Scientist: The target is chloroplast translation initiation factor IF-1: MKKKSRLILEGIVTQCLSNGLFRVKLKLNDELIIAYLSGKIRQNFIRIIVGDKVDVELSLYDLTRGRIIHRYRSQNKNS

The starting binder is a nanobody, numbered sequentially along its chain: QVQLQESGGGLVQAGGSLRLSCAASGSTDGIVWMGWYRQAPGKEREQVAGIWINGRTSYADSVKGRFTISRDNDTVYLQMNSLKPEDTAVYYCAALLLLEYPGVLSILYWGQGTQVTVSS

This is the structural model for those sequences.
């Protein structure tokens, strides 16, 4: 309930780094943070590339690092 | 609900200083970040400076070394030194609240803005 407040912000992946890390620019303030993929992203074989819109979970105690928990898809459905 | 009240704007000569204040009131317990944006006529609103609940600060490159953001409880300050005509803009305070609901809920609240005009 409250032991873990989840801070989740939108961002754009600006760089793929080595060792499975990504640089993400936060929509809030254009700050760049370093993020890794969540286990769910990896388990579902979701590939992350530069330009992808993502949700990143940040720790309130280390706001320079985060975890990518969702990738937004381009709209296809023709929609 | 959170209300933000800016103050401290005005007219100043190039090279001068101003200090902006933004007081947050209402249900402020969930604020995790506060910051300043600015918008000059004909331009897009841009981030100027921000401060997270843990004290970490960030600045736009155009203001580094001249502007300093600080926080005292629910009030945030922007000390603006060595002002230039290109700093002329409406400055908006913003606060990011983290709500404790199931799911992801964060809400960005905005102030009404305060005019800063730097004459040459």
């Amino acid at each position: 309930m409250k032991k873990k407040s989840r801070l989740i912000l939108e961002g754009i992946v600006t760089q793929c780094l080595s060792n499975g890390l990504f640089r993400v620019k936060l929509k809030l303030n254009d700050e760049l943070i370093i993020a890794y993929l969540s286990g769910k992203i990896r388990q579902n074989f979701i590939r992350i590339i530069v330009g992808d819109k993502v949700d990143v979970e940040l720790s309130l105690y280390d706001l320079t690092r985060g975890r990518i928990i969702h990738r937004y898809r381009s709209q296809n459905k023709n929609s | 609900q959170v209300q933000l009240q800016e103050s401290g704007g005005g007219l100043v000569q190039a090279g001068g200083s101003l200090r902006l204040s933004c007081a947050a009131s209402g249900s402020t317990d969930g604020i995790v970040w506060m910051g300043w944006y600015r918008q000059a006529p004909g331009k897009e609103r841009e981030q100027v400076a921000g401060i997270w609940i843990n004290g970490r600060t960030s600045y736009a490159d155009s203001v580094k070394g001249r502007f300093t953001i600080s926080r005292d409880n629910d009030t945030v300050y922007l000390q603006m030194n060595s002002l230039k005509p290109e700093d002329t803009a409406v400055y908006y305070c913003a606060a990011l609240l983290l709500l404790e609901y199931p799911g992801v809920l964060s809400i960005l609240y905005w102030g009404q803005g305060t005019q800063v005009t730097v004459s040459s």

How does it sit?

Colleague: All structures and binding outcomes here are computed, not measured. The binder's W33, W52, L96 and L108 gather around target L28, with W52 and L96 also against L9. Its L98 lies along target S5, R6, L7 and L60. Binder W52 and R56 make polar contacts with target E31, while framework Y37 and Q47 hydrogen-bond to the backbone of target L28 and N29, respectively. Each variant is compared with the template, the best design so far.

Scientist: Does L to K at position 96 improve affinity?

Colleague: No, predicted affinity drops sharply. This CDR3 leucine rests against target L9 and L28, and with lysine no reliable pose emerges. Burying a charge among leucines is probably too costly.

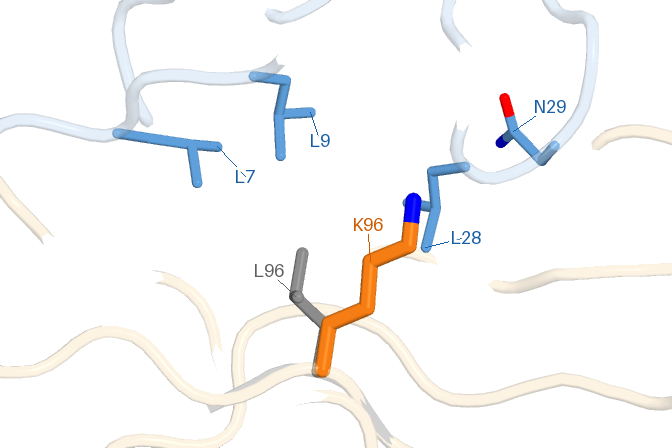
L to K at position 96, overlaid on the earlier pose near target L7, L9, L28 and N29, with the old side chain gray, the new orange and the target blue. The close-ups each come from a single predicted structure, whose polar contacts are dashed; a bond that most other predictions lack is treated as absent in the text.

Scientist: True or false: with L to I at position 108, the binder binds less well than the template.

Colleague: False; it is predicted to bind about as well. Both hydrophobic side chains touch target L28 from CDR3. Elsewhere, binder L99 gains a backbone hydrogen bond with target R6, and V32 and L96 reach target L7, without a clear benefit. The template keeps leucine.

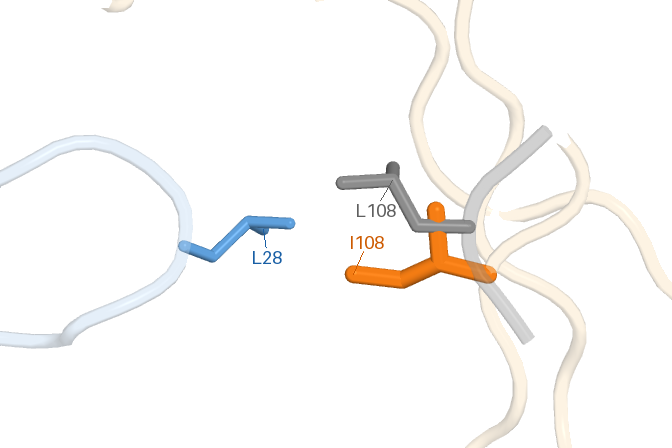
L to I at position 108, with target L28.

Scientist: Is W to V at position 52 enhancing, neutral or detrimental?

Colleague: Strongly detrimental, in the prediction. This CDR2 tryptophan spans target L9, L28 and L63 and hydrogen-bonds to E31. The variant has no dependable pose, presumably because valine can neither fill that space nor donate that bond.

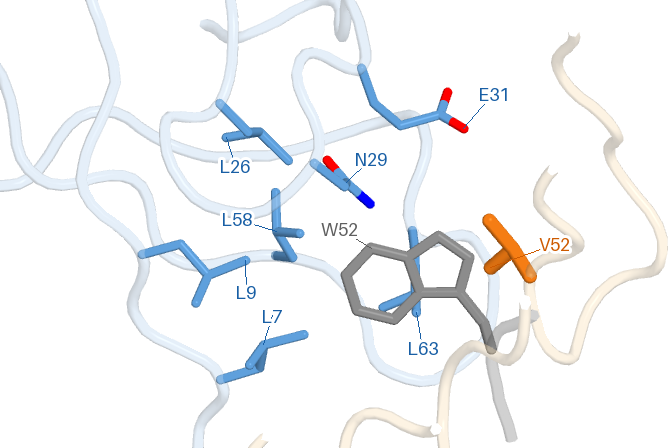
W to V at position 52, with target L7, L9, L26, N29, E31, L58 and L63.

Scientist: What's your estimate for N to Q at position 54?

Colleague: It preserves binding, by this estimate. The CDR2 asparagine only grazes target L60, Y61 and L63, and glutamine grazes just L63. Some CDR3 contacts shift, but a similar amide at the rim seems to matter little. Asparagine stays.

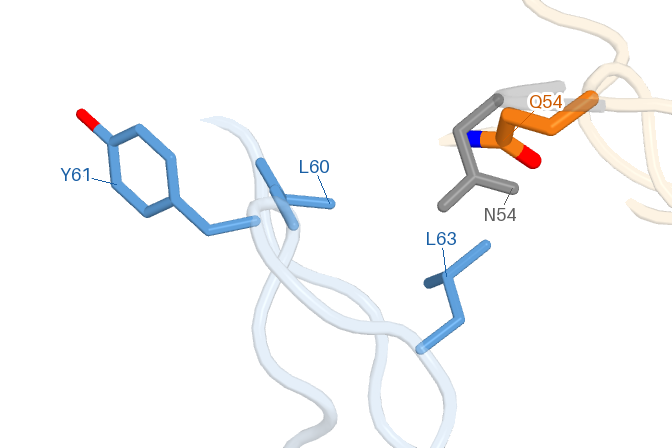
N to Q at position 54, with target L60, Y61 and L63.

Scientist: Could L to E at position 98 give a tighter hold?

Colleague: No, a looser hold is predicted. Glutamate keeps contact with target S5 and hydrogen-bonds to it, but gives up this CDR3 leucine's contacts with R6, L7 and L60. A carboxylate may be a poor neighbor for those target leucines.

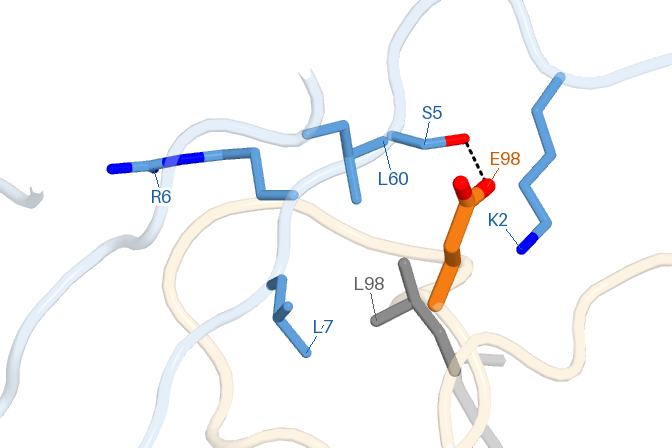
L to E at position 98, with target K2, S5, R6, L7 and L60.

Scientist: Quick check on E to A at position 100: gain, loss or wash?

Colleague: A predicted wash. In CDR3, glutamate brushes target M1 and S5, and alanine brushes K4 and S5. There is apparently little to lose in this template, which keeps its glutamate.

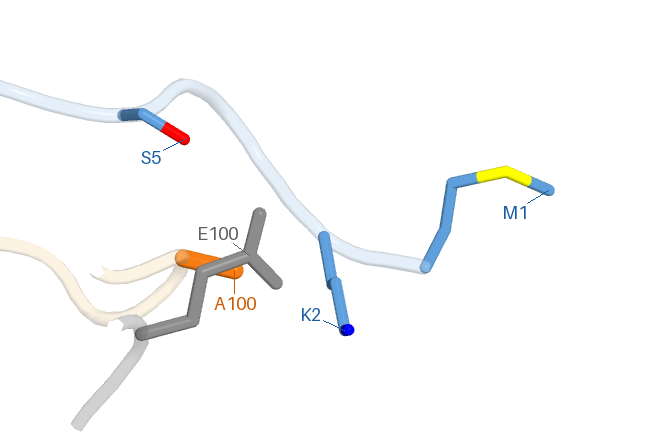
E to A at position 100, with target M1, K2 and S5.

Scientist: Tell me whether L to R at position 98 improves affinity.

Colleague: No, computed affinity is steady, so leucine stays. Like glutamate, arginine retains only target S5, so the lost packing cannot by itself explain glutamate's penalty. Arginine's longer, flexible chain may carry its charge clear, or a new hydrogen bond from binder S58 to target E31 may compensate. The contacts don't settle it.

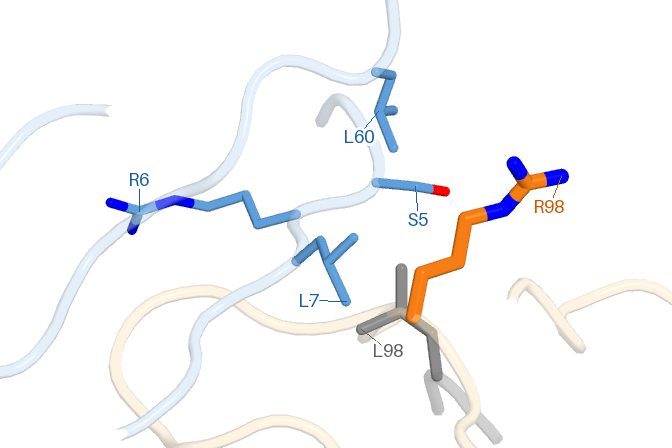
L to R at position 98, with target S5, R6, L7 and L60.

Scientist: True or false: L to Y at position 108 weakens binding.

Colleague: False; modelled binding is about the same. Tyrosine loses leucine's contact with target L28 and finds no lasting replacement, while small contacts shift elsewhere. That suggests this position is peripheral. The template is unchanged.

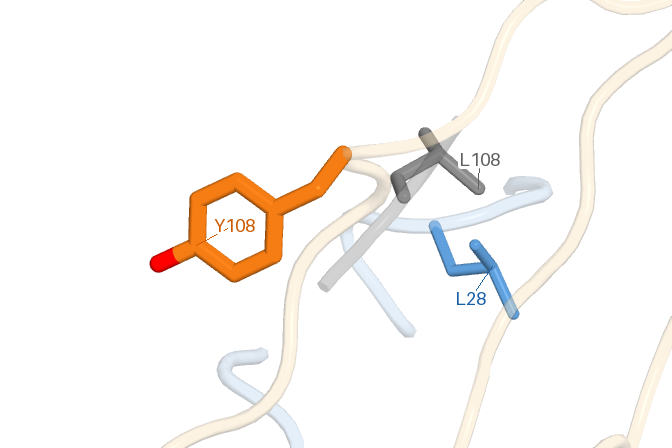
L to Y at position 108, with target L28.

Scientist: How would you classify N to W at position 54?

Colleague: Detrimental, as predicted. Tryptophan settles against target L63, which asparagine only skims, so the contacts don't explain the loss. Since glutamine is tolerated, the bulky ring may be awkward in this loop.

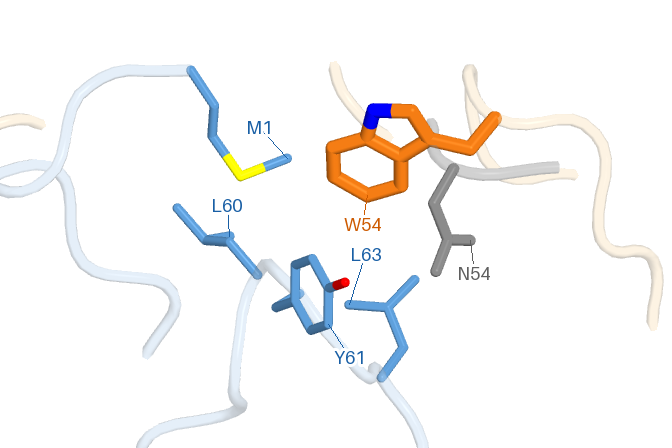
N to W at position 54, with target M1, L60, Y61 and L63.

Scientist: Does R to P at position 56 strengthen, weaken or preserve binding?

Colleague: It weakens it, by this estimate. The CDR2 arginine forms a salt bridge with target E31 and touches T64; proline does neither. Binder W52 also loses its hydrogen bond to E31, and a new one from binder S58 apparently falls short. Proline may distort the backbone too, so charge need not be the whole cause.

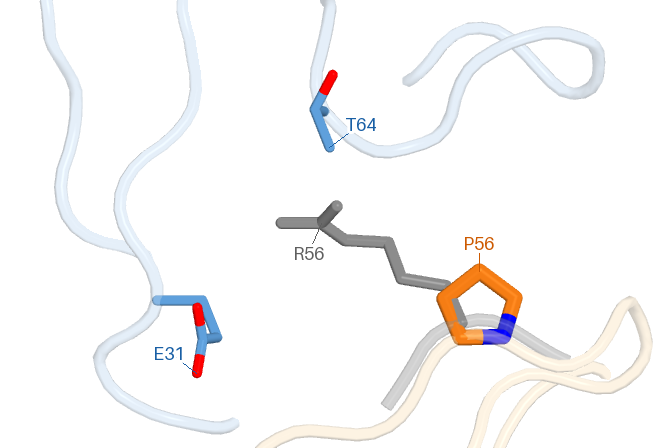
R to P at position 56, with target E31 and T64.

Scientist: Could W to R at position 33 tighten the hold?

Colleague: No, the modelled hold is looser. The CDR1 tryptophan lies against target L28, whereas arginine touches N29 instead. Added contacts with target L7 and L9 elsewhere don't rescue it, which suggests L28 needs a nonpolar face here.

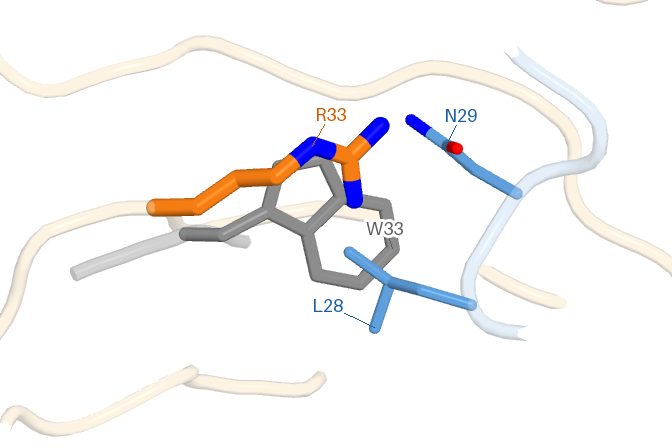
W to R at position 33, with target L28 and N29.

Scientist: And W to K at position 33: gain, loss or wash?

Colleague: A large predicted loss. The ring against target L28 is gone, and no convincing pose remains. Lysine brings a charge without even arginine's flat end group, which may be why it fares worse.

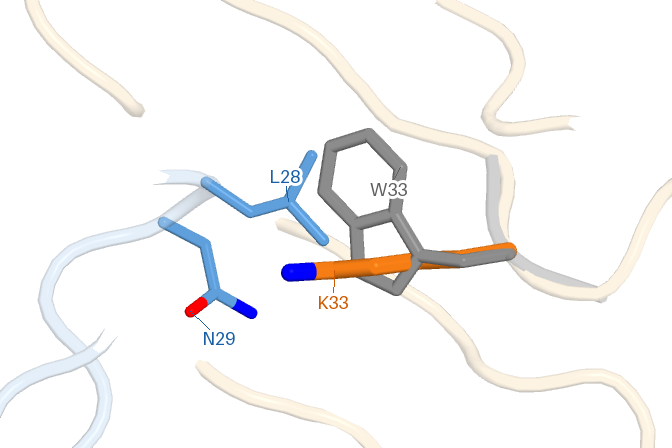
W to K at position 33, overlaid on the earlier pose near target L28 and N29.

Scientist: Does S to N at position 58 improve affinity?

Colleague: Yes, predicted affinity improves. The CDR2 serine hardly reaches target N29 and E31, while asparagine rests against N29 and hydrogen-bonds to it. The longer polar side chain seems to close a gap, although binder L98 loses touch with target R6. This variant becomes the template.

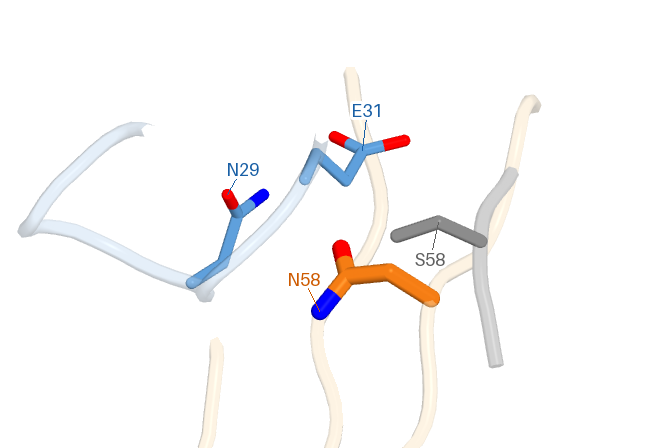
S to N at position 58, with target N29 and E31.

Scientist: True or false: with W to Y at position 33, it binds less well than this template.

Colleague: False; it is predicted to bind better. Tryptophan here touches both target L28 and N29. Tyrosine keeps both contacts and adds a hydrogen bond to N29, while binder N58 loses its own. An aromatic face with a polar tip plausibly suits this pair of neighbors. Y33 joins N58 in the template.

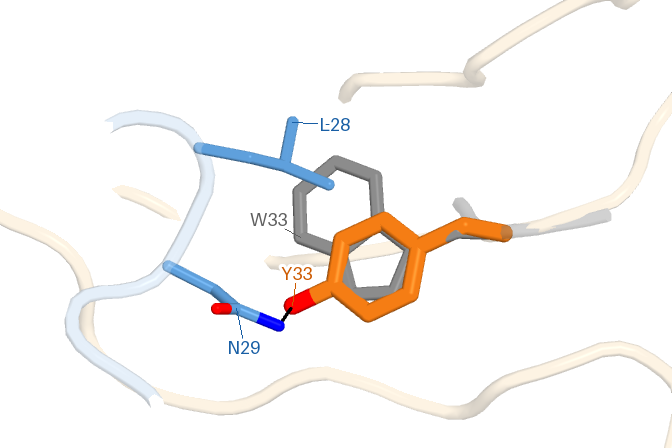
W to Y at position 33, with target L28 and N29.

Scientist: Classify I to V at position 53: enhancing, neutral or detrimental?

Colleague: Neutral, in the prediction. The CDR2 isoleucine touches target M1, and the shorter valine has no persistent partner. That contact at the very end of the target chain seems dispensable. Isoleucine stays.

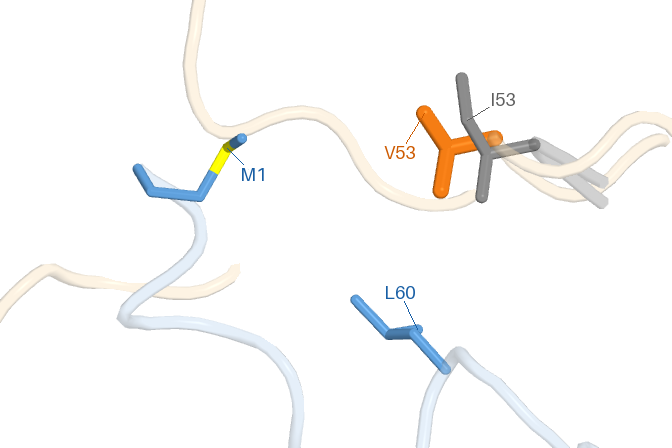
I to V at position 53, with target M1 and L60.

Scientist: What's your estimate for L to N at position 99?

Colleague: It strengthens binding, by this estimate, and is carried forward. The CDR3 leucine has no stable contact, whereas N99 forms a backbone-to-backbone hydrogen bond with target R6. Binder E100 gains a salt bridge to target K3, and binder L96 regains target L9. The effect is probably indirect, through loop shape. The backbone bond alone is an unlikely explanation, since it also appears in the I108 variant without a gain.

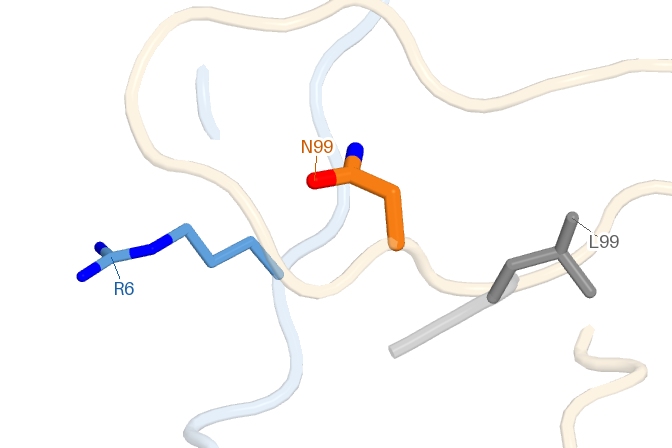
L to N at position 99, with target R6.

Scientist: Which design is best overall?

Colleague: The one combining Y33, N58 and N99, which is predicted to bind far better than the start and has a confidently modelled interface: QVQLQESGGGLVQAGGSLRLSCAASGSTDGIVYMGWYRQAPGKEREQVAGIWINGRTNYADSVKGRFTISRDNDTVYLQMNSLKPEDTAVYYCAALLLNEYPGVLSILYWGQGTQVTVSS

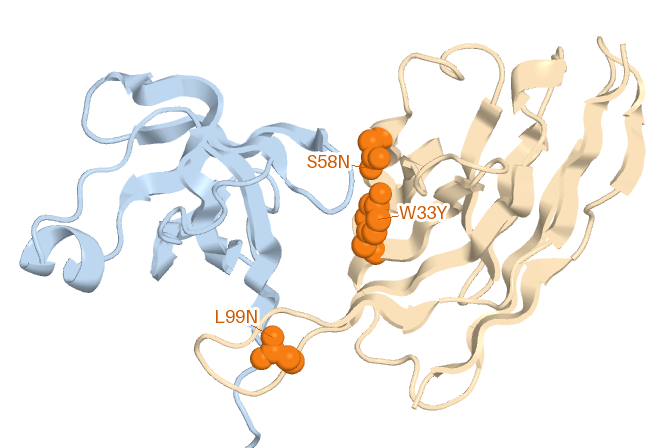
The whole final complex, with the target pale blue, the binder pale orange and side chains that differ from the start as orange spheres.

Scientist: So what does this target want from a binder?

Colleague: The predictions favor a hydrophobic center with well-placed polar partners around it. Against target L9, L28 and L63, that means leucine at binder position 96 and the large ring of W52. At 33 they favor an aromatic, with tyrosine best among those tried, covering target L28 while bonding to N29. Binder N58 sits against target N29 and E31, and R56 and W52 supply E31 with a salt bridge and a hydrogen bond.

In CDR3 they favor asparagine at 99, with the binder's backbone pairing with target R6 and, through S106, with I8. Binder positions 53, 100 and 108 tolerate the edits tried, though 100 is untested once its salt bridge forms.

They disfavor positive charge at 33 or 96, shrinking 52 to valine, proline at 56, tryptophan at 54 and glutamate at 98. An extra contact does not by itself mean better predicted binding.